# Reading substitutions in a nanobody against a nitroreductase domain-containing protein

The target is a nitroreductase domain-containing protein from Pseudomonadota.

Target sequence: MASFEHTVRSRYSCRDFSPQTVPRALLDRLLETAQGITHADGKRSVPSASSLYPLKLLAIAGRIRDLDAATYTFDPESCRLETHLDHDIREALQHAALEDQPWIGQAAGIITICADIGAATQTFSDQPPYGSRGQRYAWIEAGAAAQNMQLQATAAGLGSVLVAGFRDEATAEALALAAPITPLVHLCFGWPALTQN

Starting nanobody, numbered sequentially rather than by an antibody scheme: EVQLVESGGGLVQPGGSLRLSCAASGFTSSIAIIGWFRQAPGQEREFVALIMWLDGFTDYSDSARGRFTISRDNAKNTVYLQMNSLKPEDTGVYFCAARVPGSRSGGDPFNYWGQGTQVTVSS

This is the structural model for those sequences.
């Protein structure tokens, strides 16, 4: 049995993915680790200042068993994926990256963490430094969600990598995000490519 | 190394039940997932069920959901597949497989496999 300490020590940035499909349930598990409701009062696996929960997750399915290659929104209340775009946008997301990052298009799937930064800014507008406090909270929450997903992926034997080096406008356009929702980070995941020696 | 040994296959009438066992030995602390797969003659191997080693999270194929239950006995390092309401379409060789991160697999995510146990559902 993999221990939590072993999982933490084993996590790495995986930039080379096998073409094999990932079970739908493992994608679902990543999403739940990031936004799942874990308490009867509606609190989630990742803490949120004042229970605002400004994050919105999109799942871009490529090679996911029992899930069509398309782009989905995740609803944490129902734990369901709902079709957002009827096609796989991994190549478009790769083209929106700041540098050559082929693992974006190669991943079995991508989970993009987005946020309504405006909502966070307004909720905490009475705290110095007047609005940027809310942005800080949103980025901390995004980091916690991303790390939860990376650790969950590692525990399942998947590989993953975070990508934040992208052109925000091009990425938001590819994701068809409604303003004011802003993309913050991609988690690219899949089975690691294994060398044969 | 991890070794997997299946047992419990056999001949059963439609509507019947069987319980398959997969005994894991060796470096079992490195297992991330145990899965069950099956292969009918002339067909590709297909996913049936999986269980995560760490916390017991389970998943099933559509054909298995509602009829089969995967479970684990931590004390015995054994994974079970309880198969109920069996149909002739369930006939095949059932394999237990493990995902062990960091081990070489020749590209297969499940890198350790048992020998298989035959399940035949016919009157």
């Amino acid at each position: 049995m993999a221990s939590f300490e072993h999982t933490v020590r084993s996590r790495y940035s995986c930039r080379d993915f096998s073409p094999q499909t990932v079970p739908r349930a493992l994608l679902d598990r990543l999403l739940e680790t990031a936004q799942g409701i874990t308490h009867a009062d509606g609190k989630r696996s990742v803490p949120s200042a004042s229970s605002l929960y400004p994050l919105k997750l999109l799942a871009i399915a490529g090679r996911i068993r029992d899930l069509d290659a398309a782009t989905y929104t995740f609803d944490p209340e129902s734990c369901r994926l709902e079709t957002h775009l009827d096609h796989d946008i991994r190549e478009a997301l790769q083209h929106a990256a700041l540098e050559d990052q082929p693992w974006i298009g190669q991943a079995a799937g991508i989970i993009t963490i987005c946020a309504d930064i405006g909502a966070a800014t307004q909720t905490f507008s009475d705290q110095p430094p007047y609005g940027s406090r809310g942005q800080r909270y949103a980025w901390i929450e995004a980091g916690a969600a991303a790390q939860n997903m990376q650790l969950q992926a590692t525990a399942a034997g998947l590989g993953s990598v975070l990508v934040a080096g992208f052109r925000d406008e091009a990425t938001a356009e590819a994701l068809a995000l409604a303003a004011p929702i802003t993309p913050l980070v991609h988690l690219c995941f899949g089975w690691p490519a294994l060398t044969q020696n | 190394e991890v070794q997997l040994v299946e047992s419990g296959g056999g001949l059963v009438q439609p509507g019947g039940s069987l319980r398959l066992s997969c005994a894991a030995s060796g470096f079992t602390s490195s297992i991330a997932i145990i899965g069950w797969f099956r292969q009918a003659p002339g067909q590709e191997r297909e996913f049936v069920a999986l269980i995560m080693w760490l916390d017991g999270f389970t998943d099933y194929s559509d054909s298995a959901r509602g009829r089969f239950t995967i479970s684990r006995d931590n004390a015995k390092n054994t994974v079970y597949l309880q198969m109920n309401s069996l149909k002739p379409e369930d006939t095949g060789v059932y394999f237990c497989a493990a995902r062990v991160p960091g081990s070489r697999s020749g590209g297969d995510p499940f890198n350790y496999w048992g020998q298989g146990t035959q399940v035949t559902v016919s009157s």

Every structure and binding outcome here is a computed prediction, not a laboratory measurement.

## S105Y

S105Y, in the binder's CDR3, leaves computed binding essentially unchanged. The serine only grazes L194, in a loop near the target's C terminus, whereas the larger tyrosine rests against it. That extra contact brings no clear benefit, so the starting design is kept.

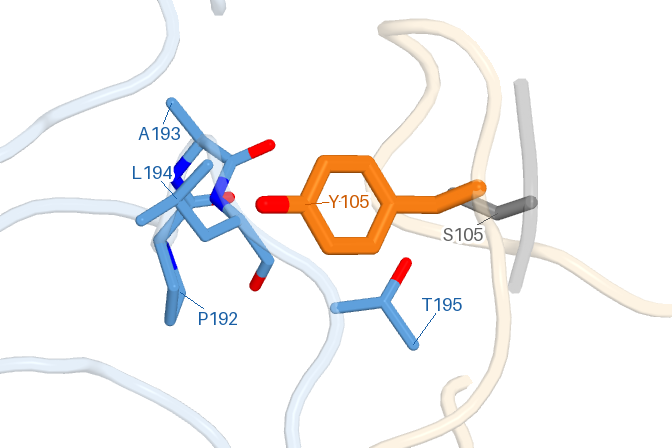
S105Y beside target P192, A193, L194 and T195, with the old side chain gray, the new one orange and target residues blue. Here and below, any dashes link polar atoms that lie close in one sampled model; only those that persist from model to model count as bonds in the text.

## L50F and P101R

With L50F in CDR2 and P101R in CDR3, the modelled interaction gets stronger. Leucine at 50 touches target P23, while phenylalanine also reaches the helix residue L26. At 101, proline lies against target G157; arginine instead hydrogen-bonds to H6 and meets T154 and A155. Nearby, binder R104 gains contact with target A193, and binder S105 forms a backbone hydrogen bond with target P192.

Fuller hydrophobic packing and a better-seated CDR3 could both contribute. The pair is carried forward in the best design so far.

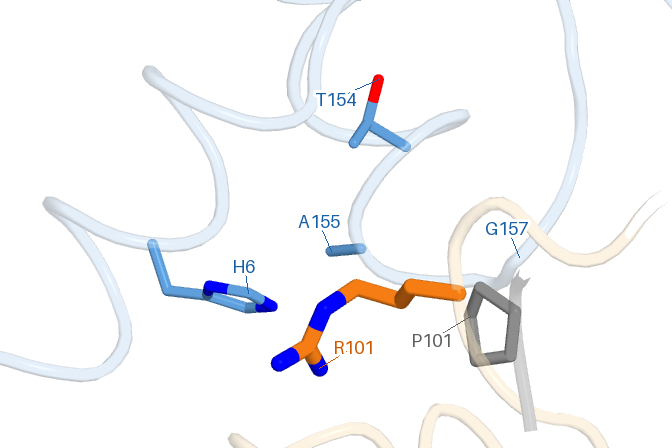
P101R with target H6, T154, A155 and G157.

## I33F and S105V

Combining I33F in CDR1 with S105V in CDR3 sends computed binding down sharply. Binder I33 sits against target L26 and A156, and binder S105 bonds through its backbone to target P192. The variant cannot be placed reliably on the target, so its contacts are unknown. A rigid ring may be too bulky at 33, although the valine could also be responsible. Neither is kept.

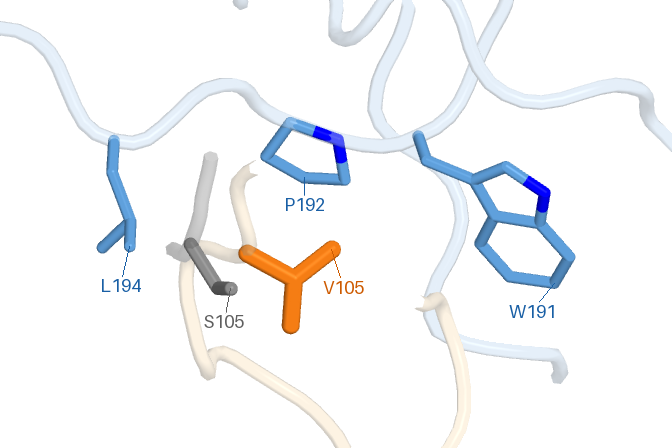
S105V near target W191, P192 and L194.

## M52D and S105V

M52D in CDR2, together with S105V, makes the modelled interaction much weaker. Methionine contacts the target's helical A155 and A156; aspartate trades these for a salt bridge with target R29. Valine at 105 keeps the backbone bond to target P192 and adds contacts with S18 and W191.

New contacts need not mean a better design. Putting a charge beside a nonpolar patch may cost more than the salt bridge returns, though the aspartate is not tested alone. Both substitutions are dropped.

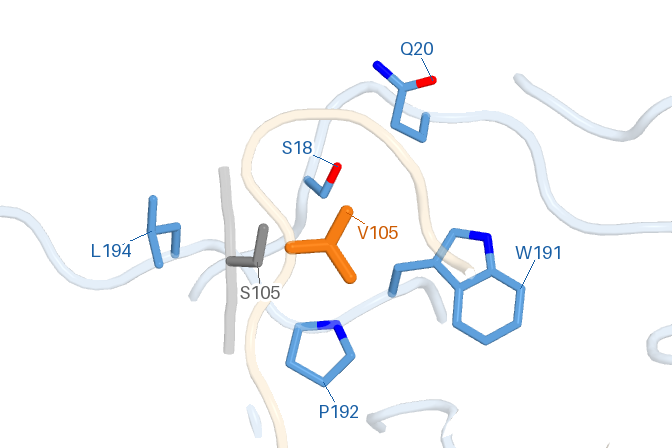
S105V among target S18, Q20, W191, P192 and L194.

## A32V and D59L

Computed binding falls steeply with A32V in CDR1 and D59L in CDR2. Beforehand, binder A32 touches target A156 and binder D59 touches target A25. Afterward, no dependable binding arrangement emerges. Both replacements are branched and more hydrophobic, and either might fit poorly against these helix surfaces. The best design so far stands.

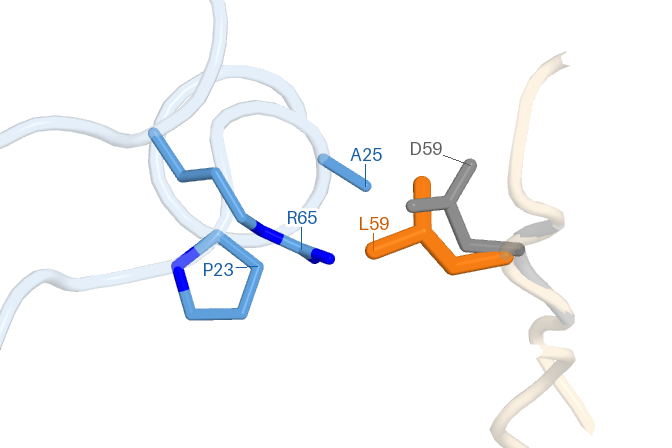
D59L, overlaid on the earlier design's pose, with target P23, A25 and R65.

## F50L and M52L

Two CDR2 substitutions, F50L and M52L, leave the modelled interaction far weaker. They remove the ring that meets target P23 and L26 and the methionine that meets target A155 and A156. The new complex is too uncertain to interpret. Since F50L undoes part of an earlier favorable pair, lost hydrophobic coverage is a plausible cause. The variant is set aside.

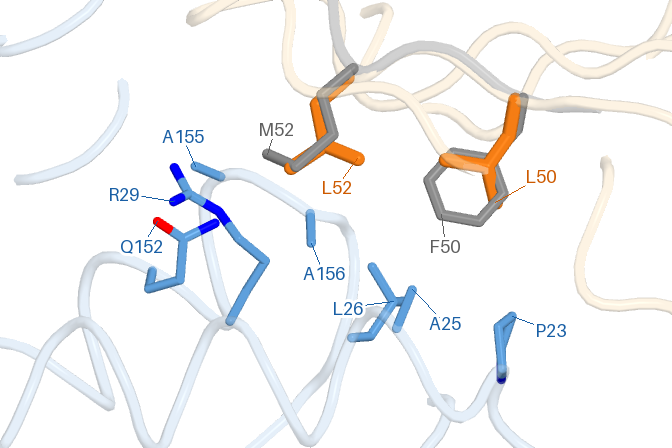
F50L and M52L with target P23, L26, R29, A155 and A156.

## I33W and M52I

When I33W is paired with M52I, computed binding goes down a long way. Binder I33 and M52 both touch target A156, so these substitutions alter the same patch. A large indole and a side chain branched close to the backbone could crowd it, but there is no trustworthy structure to confirm this. Neither goes forward.

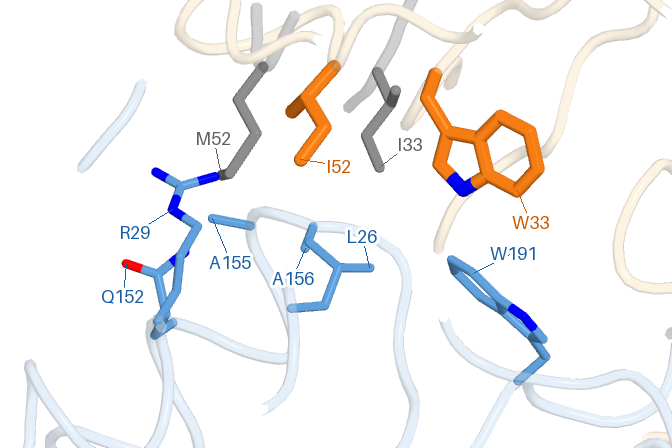
I33W and M52I around target L26, A155, A156 and W191.

## A32V

A32V on its own weakens the modelled interaction greatly. The alanine lies against target A156, and with valine the nanobody has no well-defined position on the target. The likely reading is that this spot has room for little more than a methyl group, so alanine stays. This substitution could also account for the A32V and D59L result, leaving the effect of D59L unknown.

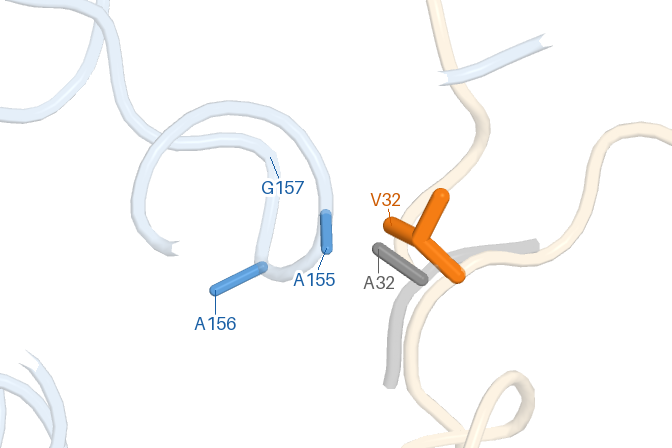
A32V next to target A155, A156 and G157.

## I33M and M52L

The variant carrying I33M and M52L lowers computed binding. Where isoleucine at 33 sits firmly against target L26 and A156, methionine only brushes them and W191. Leucine at 52 keeps target A156 but exchanges A155 for L26.

The loss is milder than in the variants with an aromatic residue at 33, which suggests that the patch accommodates aliphatic chains more easily while still being sensitive to shape. I33 and M52 remain.

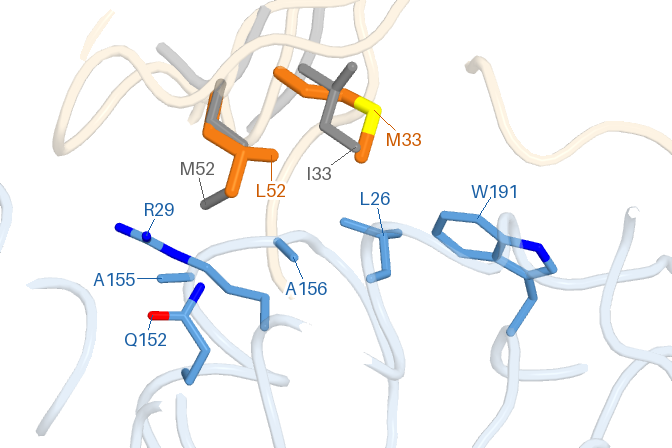
I33M and M52L facing target L26, A155, A156 and W191.

## P109L

Substituting P109L in CDR3 brings a large drop in computed binding. The proline lies against target Q20 and the strand residue W191, while the leucine variant yields no credible docking. Proline rings often stack well on aromatic side chains and also restrain a loop's backbone. Leucine may forfeit both advantages, and it is not adopted.

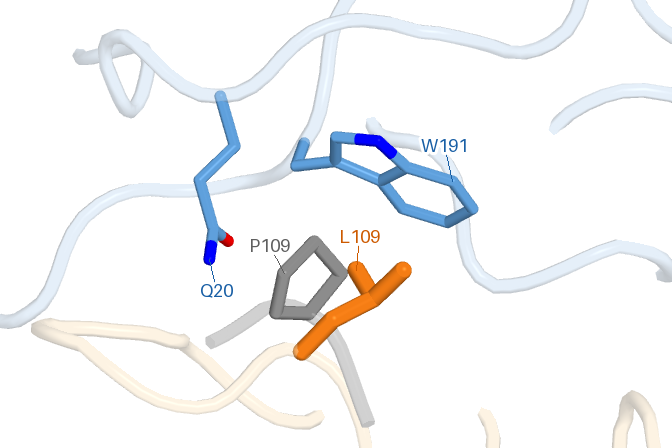
P109L with target Q20 and W191.

## I33W and M52Q

The modelled interaction becomes much weaker with I33W and M52Q. The original pair covers target L26, A155 and A156; where the replacements would sit is unresolved. Tryptophan at 33 has now fared badly with two different partners, consistent with crowding, although a polar glutamine may also suit this nonpolar surface poorly. Both are discarded.

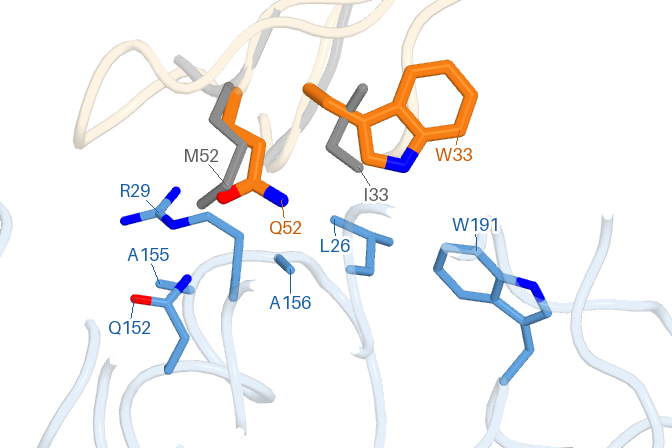
I33W and M52Q, overlaid on the earlier design's pose, near target L26, R29, A155 and A156.

## R99M and R104I

R99M and R104I, both in CDR3, drive computed binding far down. Binder R99 hydrogen-bonds to the backbone of target G157 and lies against W191. Binder R104 spans target Y12, P192, A193 and L194.

The variant's placement is too doubtful to read contacts from. Methionine cannot reproduce arginine's side-chain hydrogen bond, and isoleucine lacks its reach, so either substitution could matter. Both arginines stay.

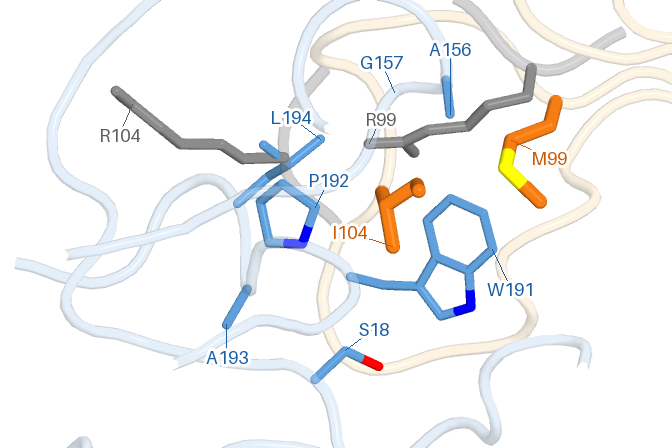
R99M and R104I with target G157, W191, P192, A193 and L194.

## D59I and G106L

With D59I in CDR2 and G106L in CDR3, the modelled interaction weakens severely. Isoleucine extends position 59's contact from target A25 to P23 and L26. Leucine at 106 settles against target L194, which glycine only skims.

Elsewhere, binder F50 loses target L26, binder S105 loses its backbone bond to target P192, and binder D62 comes close to the like-charged target D66. These costs apparently outweigh the added packing, including a new contact between binder R99 and target P192. The best design so far is unchanged.

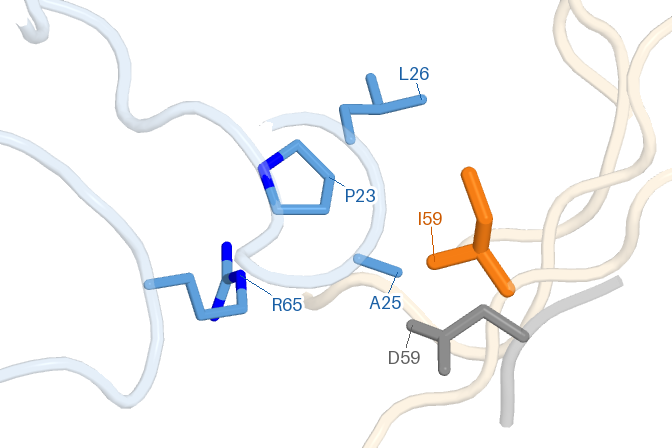
D59I beside target P23, A25, L26 and R65.

## F57S and R101V

F57S in CDR2 and R101V in CDR3 together raise computed binding. Phenylalanine at 57 leans on target A25 and R29, whereas serine scarcely reaches R29. Valine at 101 gives up the hydrogen bond to target H6 but fits against H6, T154 and A155.

Binder M52 shifts from target A155 and A156 to L26 and R29, binder D59 gains a salt bridge with target R65, and binder R104 loses target A193. The smaller side chains may let the interface settle differently, though neither can be credited alone. Both join the best design so far.

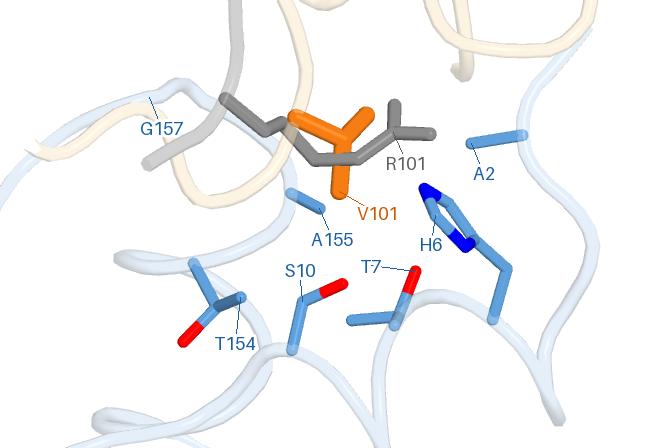
R101V among target H6, S10, T154 and A155.

## S105Y with F50, S57 and V101

In this background, S105Y makes the modelled interaction stronger. The serine has only a glancing contact with target P192, while tyrosine lies along L194, T195 and Q196. Binder R104 gains a backbone hydrogen bond with target L194, and the backbone of binder G106 bonds to target S18 and P192. Binder G102 loses its backbone bond to target T154.

The same substitution is neutral in the starting design, so the intervening changes probably position CDR3 to make use of the ring. The tyrosine is kept.

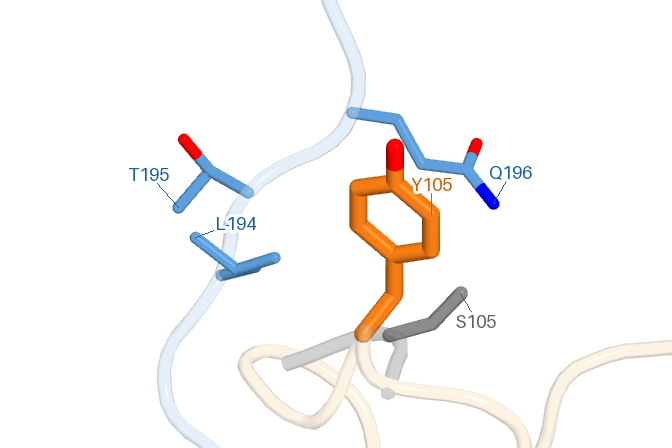
S105Y alongside target L194, T195 and Q196.

## The resulting design

The best design overall carries L50F, F57S, P101V and S105Y relative to the start. Its computed binding is far stronger, and its interface is predicted with confidence.

Final sequence: EVQLVESGGGLVQPGGSLRLSCAASGFTSSIAIIGWFRQAPGQEREFVAFIMWLDGSTDYSDSARGRFTISRDNAKNTVYLQMNSLKPEDTGVYFCAARVVGSRYGGDPFNYWGQGTQVTVSS

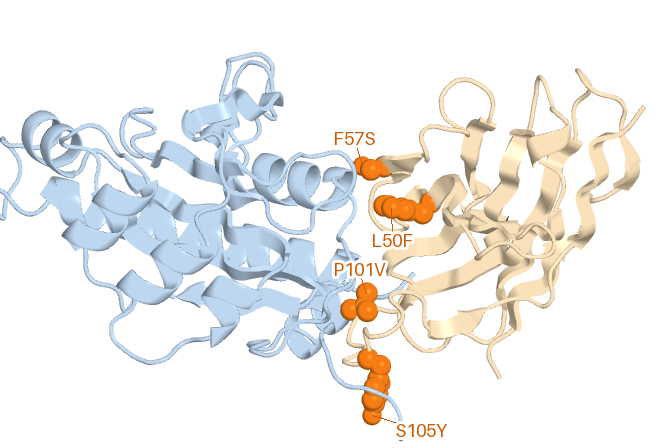
The whole final complex, with the target pale blue, the binder pale orange and side chains that differ from the start as orange spheres.

## What this target wants from a binder

Around target P23, L26 and A156, the predictions favor closely fitted nonpolar side chains: a small A32, aliphatic I33, aromatic F50 and flexible M52. Only the preference at 32 rests on a single substitution. Beside this patch, acidic binder residues D55 and D59 pair with target R29 and R65, and a small serine at 57 works well in combination with a compact valine at 101.

In CDR3, they favor R99 against target G157 and W191, proline at 109 against target Q20 and W191, and, given the other changes, tyrosine at 105 along the target's C-terminal loop. Backbone hydrogen bonds from binder R104 and G106 also hold that loop.

The predictions argue against valine at 32 and leucine at 109. On the less direct evidence of paired substitutions, they also disfavor aromatic rings at 33, replacing M52, and putting hydrophobic residues in place of D59, R99, R104 or G106. Extra packing appears to help only where the surrounding interface can accommodate it.